# Antibody substitutions against a TetR-family transcriptional regulator

Target, a TetR-family regulator from Hyphomicrobiales: MGRHSLRERFIESGVMTLHQRGFFGVGVREICAEANAPQGSFINHFGSKEAFAVAVLDRYFERTEAIIAATLGDDTRTAMDRLTAYFDVITDALAGAGWRHGCMISNMSLEAAEHSDLIRGRLEQIFASLTQHFSAGIRAAQAAGSVRADLDPDELADVLLSSWHGAMLRMKVERSSKAIDRFKRVMLSTLLIPPASEPAPNPGHA

Starting antibody Fv: VH: EVQLQQSGPELVKPGASVKMSCKASGYTFTSAYMNWVKQSHGKSLEWIGRIDPENGDAFYNQKFKGKATLTVDKSSRTAHMELRSLTSADSALYFCVREKLANMKYSDYWGQGTTVTVSS VL: DILLTQSPAILSVSPGERVSFSCRASQSVLPLLHWYQQRTNGSPRLVIKYVRQLESGIPSRFSGSGSGTDFTLSINSVESEDIADYYCQQVFDFPWTFGGGTKLEIK

Here is the predicted structure of the unmutated complex.
């Protein structure tokens, strides 16, 4: 049995527990019990709880990257529909979870970035990657005429993502879709849309 | 063009081990995960595990822990799977399968398969 | 493990007919579900990725759809070259799992 199979069990367990309970809400003992593994083996594989959290963030982000490919990368959709599909897929998952837990990336940013340079550094890379994907999607939508072309796509991507993560933060407190619904209406249906003096192309009809 | 060339059929005795290979060409070997899939009689498909060729990290389906070992050789662009303590239940067709880059989580190229026959 | 149940086990249709393959998941896997075709003595070949996206080189008569836990592969006008086994696969959670397959036959 290879050393790597136990490491993967720890990471699988960590994706669930850190998403639900946060970095400070679960201890190494609990992580080991959930993985059905000796406590000494945890240090051998990760060295620290912080390094473990980074590995867990990486695994969580793998699913996010696959969702990006399935939505922003869906060439069968219009450019605007690709952007909308990303948020709709995540919204369905949030509804299924009862509007709880939110996004591990934003949760960890709030909880752990002040306490760990290692976690903060990895989160910085993850946010940069998210911005790059959304900026490319926004550029495509600007070229198609469905998103306003008078503003910088990198800046629009940053604001869109910040607003989305803020909406999920509110969702967790309110235990409802209200903040998510507001985000979709205000950001996707108004602020991103070209000014009224130019008719939107058909793909821009959201 | 992307190709995954697997080693030839194996006829082995119960209790033995077998090591099969999957030589990749037509892409950057370390940029994509390599997965292994078992196809049993009756045509059922089972995911065995995956390996990251960059660092050799392997992740296994629990059902195959202790049975299968995945390794890579970057210099020859070859992935390997070893099956040990063979029984008749291990008689099957085994595929290596490329998982598309950047954690896209889909399998776009399959090897031709390696048949393992464990004599009863 | 996430169970994928494909039904029926065998579909038998005439050339030119529309056919649909069903895959039901034990929990939501949207949008991380794929469809593969395997002809006799061949390797599986990706047909549809991410529920609805047609893989390059696959004829446009193939399409995919799904919501929640129920997923469908469709061929809108079956041709003799479509005789094969069809499998769904989820990649939402480890271990990745496949459905049991549906065999397409032409009358």
């Amino acid at each position: 049995m290879g050393r790597h199979s136990l490491r993967e069990r720890f990471i699988e367990s960590g994706v669930m527990t850190l998403h639900q309970r946060g970095f400070f809400g679960v201890g190494v003992r609990e992580i080991c019990a959930e993985a059905n593994a000796p406590q000494g083996s945890f240090i051998n594989h990760f060295g620290s709880k912080e390094a473990f959290a980074v590995a867990v963030l990486d695994r969580y982000f793998e699913r996010t990257e696959a969702i990006i490919a399935a939505t922003l990368g869906d060439d069968t959709r219009t450019a605007m529909d690709r952007l909308t599909a990303y948020f709709d897929v995540i919204t369905d998952a949030l509804a299924g979870a009862g509007w709880r837990h939110g996004c591990m990336i934003s949760n960890m940013s709030l909880e752990a970035a002040e306490h760990s340079d290692l976690i903060r550094g990895r989160l910085e890379q993850i946010f940069a990657s998210l911005t790059q994907h959304f900026s490319a999607g926004i550029r495509a939508a600007q070229a198609a005429g469905s998103v306003r072309a008078d503003l910088d796509p990198d800046e629009l991507a940053d604001v869109l993502l910040s607003s989305w993560h803020g909406a999920m933060l509110r969702m967790k407190v309110e235990r409802s879709s209200k903040a998510i619904d507001r985000f979709k209406r205000v950001m996707l249906s108004t602020l991103l849309i070209p000014p009224a003096s130019e008719p939107a192309p058909n793909p821009g009809h959201a | 063009e992307v190709q995954l060339q697997q080693s030839g059929p194996e006829l082995v005795k119960p209790g033995a081990s077998v090591k099969m290979s999957c030589k990749a060409s037509g892409y950057t070997f370390t940029s994509a995960y390599m997965n292994w899939v078992k196809q049993s009689h009756g045509k059922s498909l089972e995911w065995i595990g995956r390996i990251d060729p960059e660092n050799g990290d392997a992740f296994y389906n629990q059902k195959f822990k202790g049975k299968a070992t995945l390794t890579v050789d970057k210099s020859s662009r070859t992935a390997h799977m070893e099956l040990r303590s063979l029984t008749s239940a291990d008689s099957a067709l085994y595929f290596c399968v490329r998982e598309k880059l950047a954690n896209m989580k889909y399998s776009d190229y399959w090897g031709q398969g390696t048949t393992v026959t464990v004599s009863s | 493990d996430i169970l994928l149940t494909q039904s029926p086990a065998i579909l038998s249709v005439s050339p030119g007919e529309r056919v649909s393959f069903s895959c039901r998941a034990s929990q939501s896997v949207l949008p991380l579900l794929h469809w593969y075709q395997q002809r006799t003595n061949g390797s599986p070949r990706l047909v549809i990725k991410y529920v609805r996206q047609l893989e390059s080189g696959i004829p446009s008569r193939f399409s995919g759809s799904g919501s929640g836990t129920d997923f469908t592969l469709s061929i809108n006008s079956v041709e003799s070259e479509d005789i094969a086994d069809y499998y769904c696969q989820q990649v939402f959670d480890f271990p990745w799992t496949f459905g049991g397959g549906t065999k397409l036959e032409i009358k």

The site was mostly helical. Charged target residues, including Arg59, Glu62 and Arg63, led into a small nonpolar patch of Ala66, Ala69 and Ala70, with Val89 nearby and a loop carrying Asp74, Thr76 and Arg77 beyond. The light chain covered the patch and loop, while heavy CDR-H2 reached the target's N-terminal helix.

Residues are numbered sequentially along each chain; antibody residues are marked heavy or light. All structures were modeled, so every binding effect here is a prediction, not a measurement. Each mutant was built on and compared with the reference, the best design up to that point.

## Light glutamine 53 to valine and phenylalanine 94 to alanine

Light Gln53 hydrogen-bonded to the backbone of target Ala70 and lay against Asp74, while light Phe94 rested on target Arg59. Replacing both brought a predicted loss, and the starting design remained the reference. The mutant could not be placed reliably. Valine has no side-chain hydrogen-bonding group and alanine offers little surface, so either could have contributed.

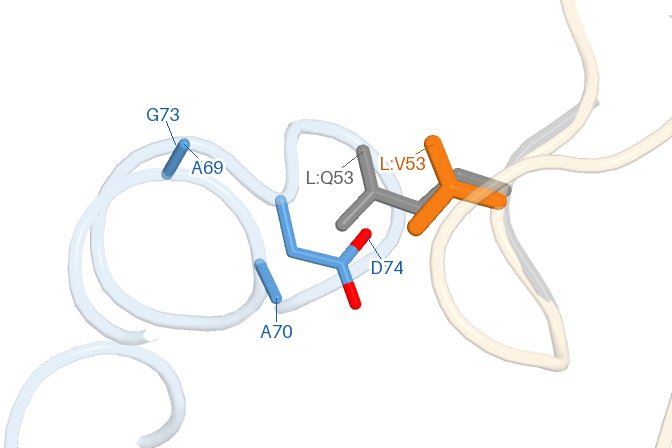
Light glutamine 53 to valine, overlaid on the earlier pose near target Ala70 and Asp74, with the old side chain gray, the new one orange and target residues blue. Only one of the repeated predictions is pictured each time, with dashes for its possible hydrogen bonds; the description keeps to bonds found in a majority of the models.

## Heavy tyrosine 33 to histidine and methionine 104 to arginine

Heavy Tyr33 had no consistent target contact, and heavy Met104 lay against target Ala69. The pair produced a predicted gain and became the reference. His33 stayed clear of the target and Arg104 only grazed Ala69, but heavy Lys105 acquired a salt bridge to target Glu62. The benefit may have been indirect, through repositioning of CDR-H3, and could not be assigned to either substitution.

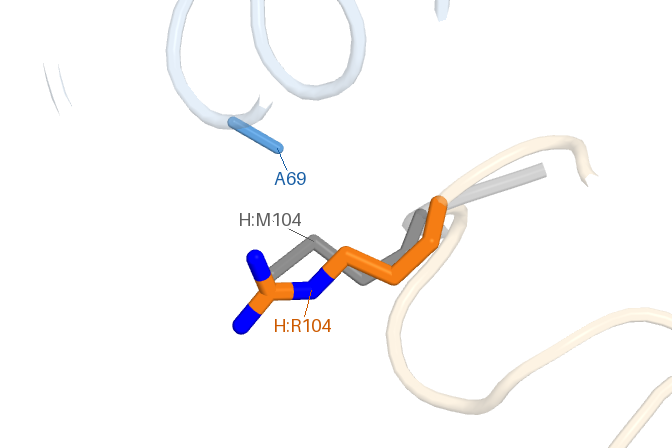
Heavy methionine 104 to arginine beside target Ala69.

## Heavy alanine 58 to tryptophan and light glutamine 53 to arginine

Heavy Ala58 brushed target His4 and Glu8, and light Gln53 bonded to the target's Ala70 backbone. This mutant was set aside after a predicted loss. Trp58 settled against His4, Arg53 bonded to the Gly73 backbone while still touching Asp74, and light Pro31 reached target Ile67. The added contacts apparently did not compensate, perhaps because the Ala70 bond was gone.

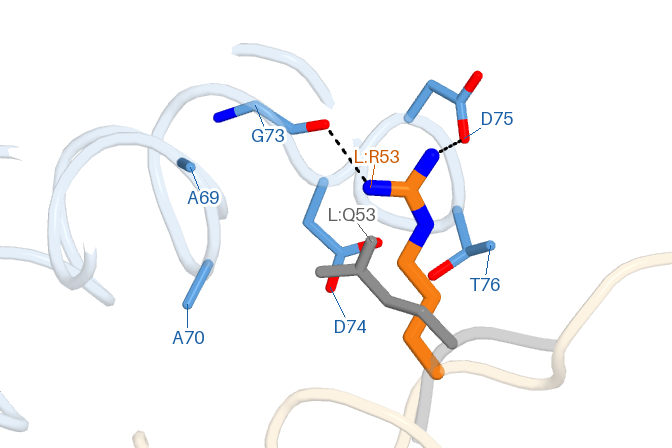
Light glutamine 53 to arginine near target Ala70, Gly73 and Asp74.

## Heavy aspartate 57 to valine and light tyrosine 50 to leucine

In the reference, heavy Asp57 hydrogen-bonded to target His4 and formed a salt bridge with Arg7, though it sat near the like-charged Glu8. Light Tyr50 covered target Ala69 and Ala70. A large predicted loss followed, leaving the reference in place. No dependable pose emerged. Valine cannot make aspartate's polar bonds, and leucine lacks the broad ring that can lie across small alanines; either might have been responsible.

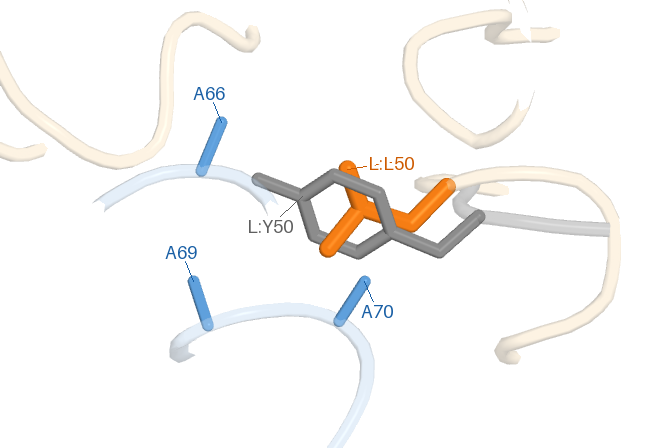
Light tyrosine 50 to leucine near target Ala66, Ala69 and Ala70.

## Light leucine 30 to phenylalanine and proline 31 to serine

Both light residues touched target Val89, and Pro31 also met Ala70. The predicted loss was large, and neither substitution was kept. The binding arrangement was uncertain. Phenylalanine may have crowded the patch, or serine may have removed nonpolar contact and loosened a loop that proline had stiffened.

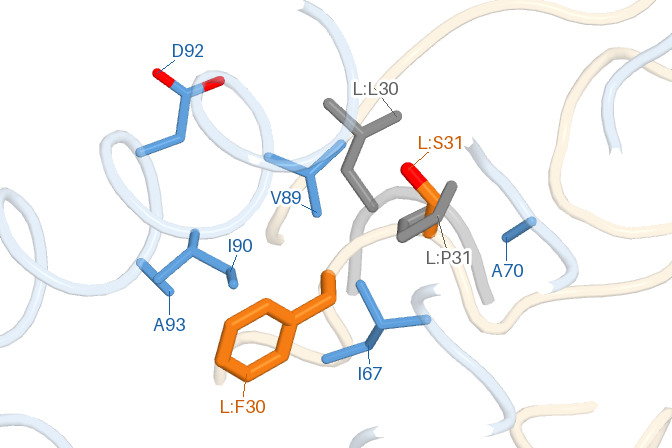
Light leucine 30 to phenylalanine and proline 31 to serine near target Ile67, Ala70, Val89 and Ala93.

## Light arginine 52 to phenylalanine and glutamine 53 to asparagine

Light Arg52 formed a salt bridge with target Asp74, hydrogen-bonded to Thr76 and leaned on Arg77 despite their shared charge. Light Gln53 held the neighboring Ala70 backbone. Changing them together caused a large predicted loss, so the reference stood. The model found no convincing placement, plausibly because the polar grip on this loop had been disturbed.

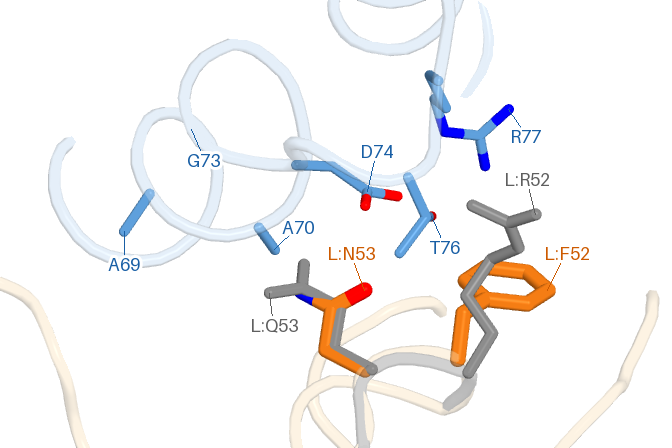
Light arginine 52 to phenylalanine and glutamine 53 to asparagine, overlaid on the earlier pose near target Ala70, Asp74, Thr76 and Arg77.

## Light phenylalanine 94 to leucine

Light Phe94 made only glancing contact with target Arg59 in this reference. Leucine gave a predicted loss and was dropped. It skimmed Arg59 in much the same way, so the contacts did not explain the difference.

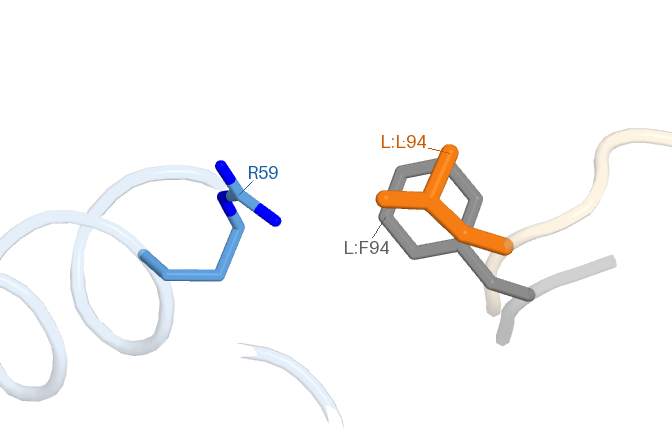
Light phenylalanine 94 to leucine beside target Arg59.

## Heavy arginine 50 to histidine

Heavy Arg50 formed a salt bridge with target Glu62 while sitting close to the positive Arg59. The result was a predicted loss, and arginine stayed. The shorter, mostly neutral histidine made no lasting target contact, suggesting that the salt bridge was worth more than relief from the nearby repulsion.

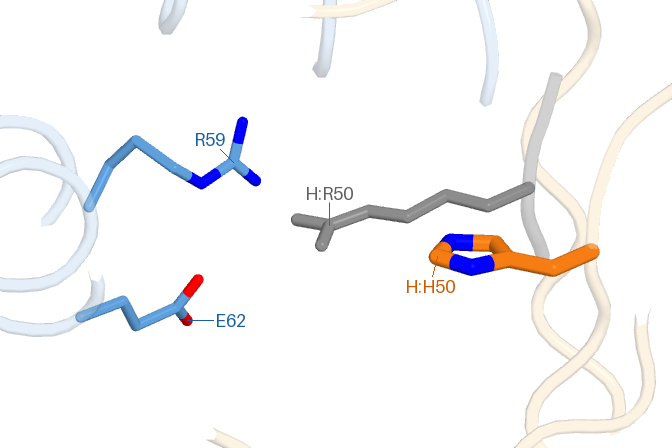
Heavy arginine 50 to histidine near target Arg59 and Glu62.

## Heavy arginine 50 to leucine and light tyrosine 50 to threonine

Heavy Arg50 paired with target Glu62, and light Tyr50 spanned target Ala69 and Ala70. This combination suffered a large predicted loss and was discarded. Its pose was unresolved, but leucine cannot form a salt bridge and threonine covers far less surface. Both mutants lacking light Tyr50 had fared poorly, although each carried another substitution.

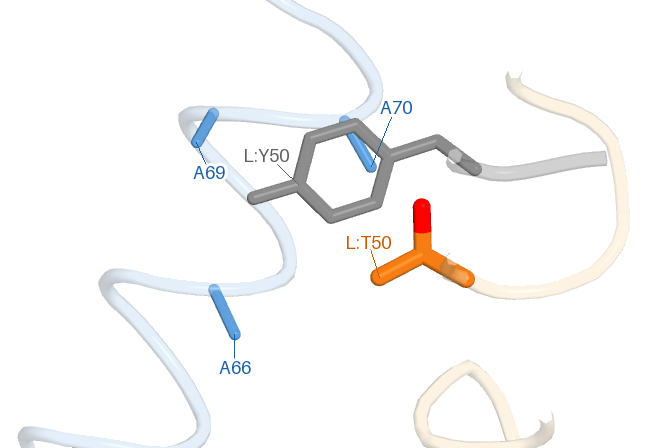
Light tyrosine 50 to threonine near target Ala66, Ala69 and Ala70.

## Light leucine 32 to arginine

Light Leu32 sat against target Ala66. Arginine alone was enough for a large predicted loss, and the reference was unchanged. No trustworthy pose was obtained. A long, charged side chain probably fitted poorly against this nonpolar spot, with the target's positive Arg63 nearby.

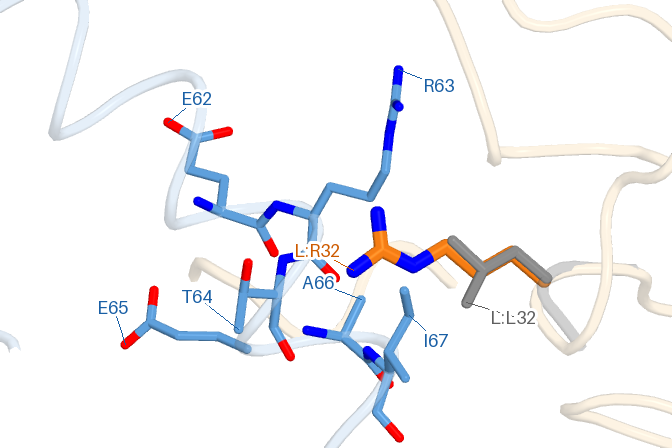
Light leucine 32 to arginine, overlaid on the earlier pose near target Arg63, Ala66 and Ile67.

## Light glutamine 53 to asparagine

Light Gln53, which bonded to the target's Ala70 backbone and touched Asp74, was now changed alone. The mutant showed a large predicted loss and was not retained. It could not be positioned with confidence. Asparagine keeps the amide but is one carbon shorter, so exact placement of that group probably mattered, consistent with the valine and arginine mutants. This substitution could also account for the earlier loss alongside light Phe52.

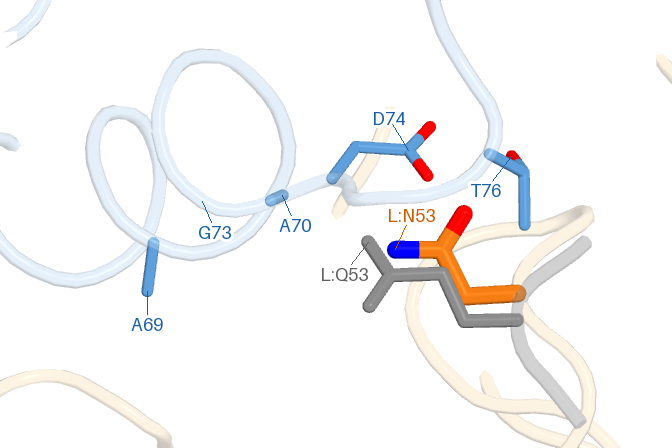
Light glutamine 53 to asparagine near target Ala69, Ala70 and Asp74.

## Light valine 51 to threonine

Light Val51 had no persistent contact with the target. Threonine delivered a predicted gain, making this the new reference. It did not engage the target either, so contacts offered no explanation, though a hydroxyl on a similarly shaped side chain might have supported CDR-L2.

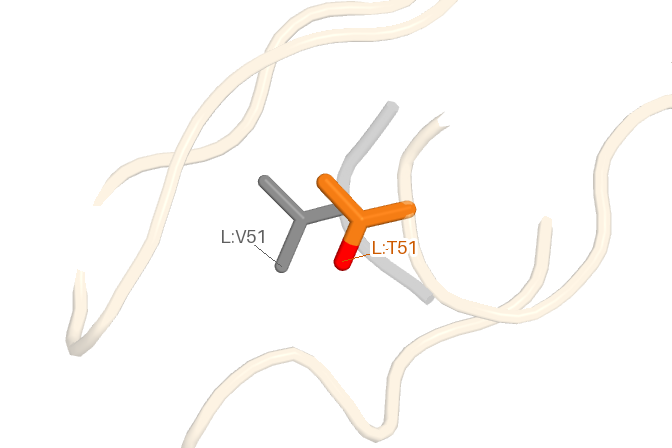
Light valine 51 to threonine, with no target residue close enough to be drawn.

## Heavy lysine 100 to arginine and alanine 102 to lysine, light arginine 52 to serine and phenylalanine 94 to tyrosine

Heavy Lys100 and Ala102 made no steady contacts. Light Arg52 engaged target Asp74, Thr76 and Arg77, and light Phe94 grazed target Arg59 and Glu62. Together the substitutions yielded a predicted gain, and all were carried forward.

The pose shifted. Light Tyr94 lay against Arg59 and hydrogen-bonded to Glu62, which phenylalanine's side chain cannot do. Light Leu30 and the light Gly68 backbone reached target Asp92, and light Pro31 met target Ile67. Light Ser52 and the new heavy residues had no regular contacts, and light Gln53 lost a bond to the target's Ala69 backbone. The new contacts presumably outweighed those lost, but no single substitution could be credited.

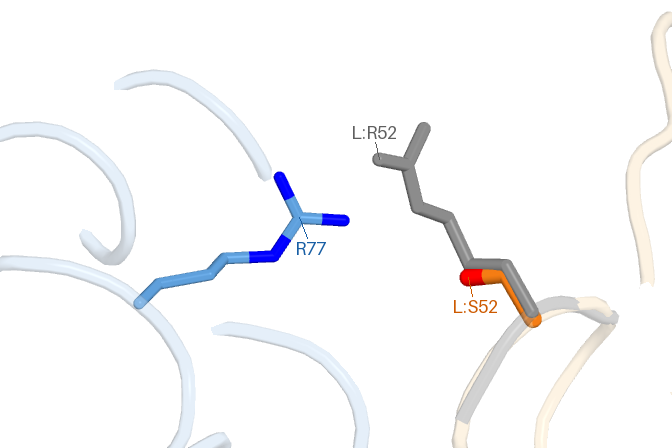
Light arginine 52 to serine near target Arg77, with the old binder overlaid on the new pose.

## Light serine 52 to arginine and tryptophan 96 to arginine

Neither light Ser52 nor light Trp96 consistently touched the target. A large predicted gain made this mutant the reference. The pose moved again, and Arg52 recovered its salt bridge to Asp74, its hydrogen bond to Thr76 and its contact with Arg77, while Arg96 stayed off the target. Heavy Leu101 gained target Glu65 and Ala69, heavy Lys105 left Glu62 and Ala66, and heavy Arg50 came near Arg59. The restored loop bonds were a plausible cause, though an indirect effect of Arg96 could not be excluded.

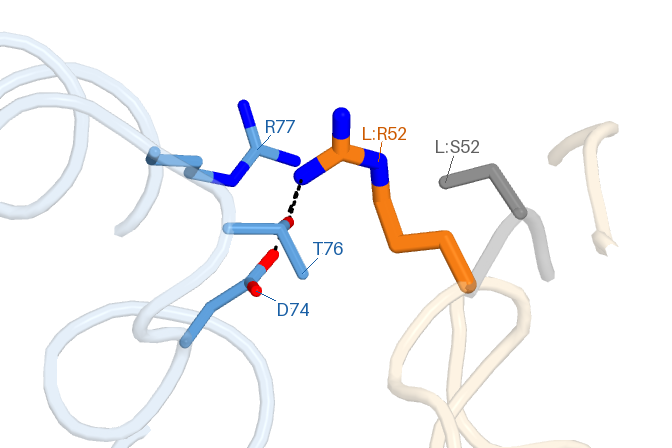
Light serine 52 to arginine near target Asp74, Thr76 and Arg77.

## The resulting design

That mutant was the best overall, with a large predicted gain over the start and a confidently modeled interface. It carried heavy His33, Arg100, Lys102 and Arg104, and light Thr51, Tyr94 and Arg96.

Final Fv: VH: EVQLQQSGPELVKPGASVKMSCKASGYTFTSAHMNWVKQSHGKSLEWIGRIDPENGDAFYNQKFKGKATLTVDKSSRTAHMELRSLTSADSALYFCVRERLKNRKYSDYWGQGTTVTVSS VL: DILLTQSPAILSVSPGERVSFSCRASQSVLPLLHWYQQRTNGSPRLVIKYTRQLESGIPSRFSGSGSGTDFTLSINSVESEDIADYYCQQVFDYPRTFGGGTKLEIK

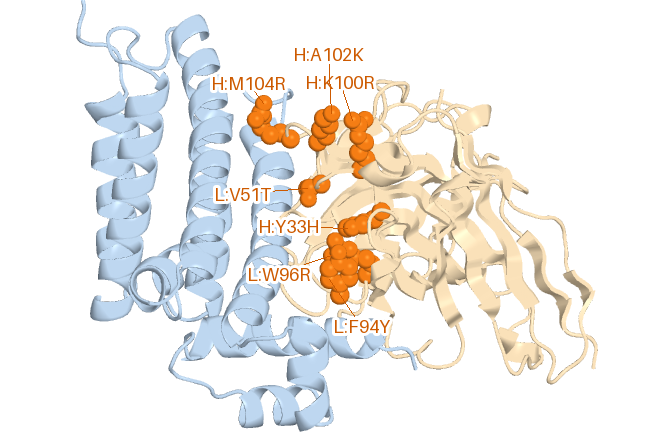
The final complex, with the target pale blue, the binder pale orange and side chains that differ from the start as orange spheres.

## What the predictions favored

The predictions favored nonpolar coverage of the target's alanine patch, Ile67 and Val89 by light Leu30, Pro31, Leu32 and the ring of Tyr50. Of these, only Leu32 was tested alone.

Around that patch, they favored polar side chains with the right reach: light Gln53 for the Ala69 and Ala70 backbone, light Arg52 for Asp74 and Thr76, and heavy Arg50 and light Tyr94 for Glu62. Arg52 was not indispensable, since one gain came without it. In the final model, heavy Arg104 also bonded to target His133, heavy Lys105 to Asp75, heavy Asp57 to His4 and light Asp93 to Arg63, although their individual value was not established.

The clearest substitutions to avoid were arginine at light 32, asparagine at light 53, leucine at light 94 and histidine at heavy 50. Replacing light Tyr50 with a smaller residue, or light Leu30 and Pro31 together, also looked risky. Positions without direct contact still merited attention, as the predicted gain from light Thr51 showed.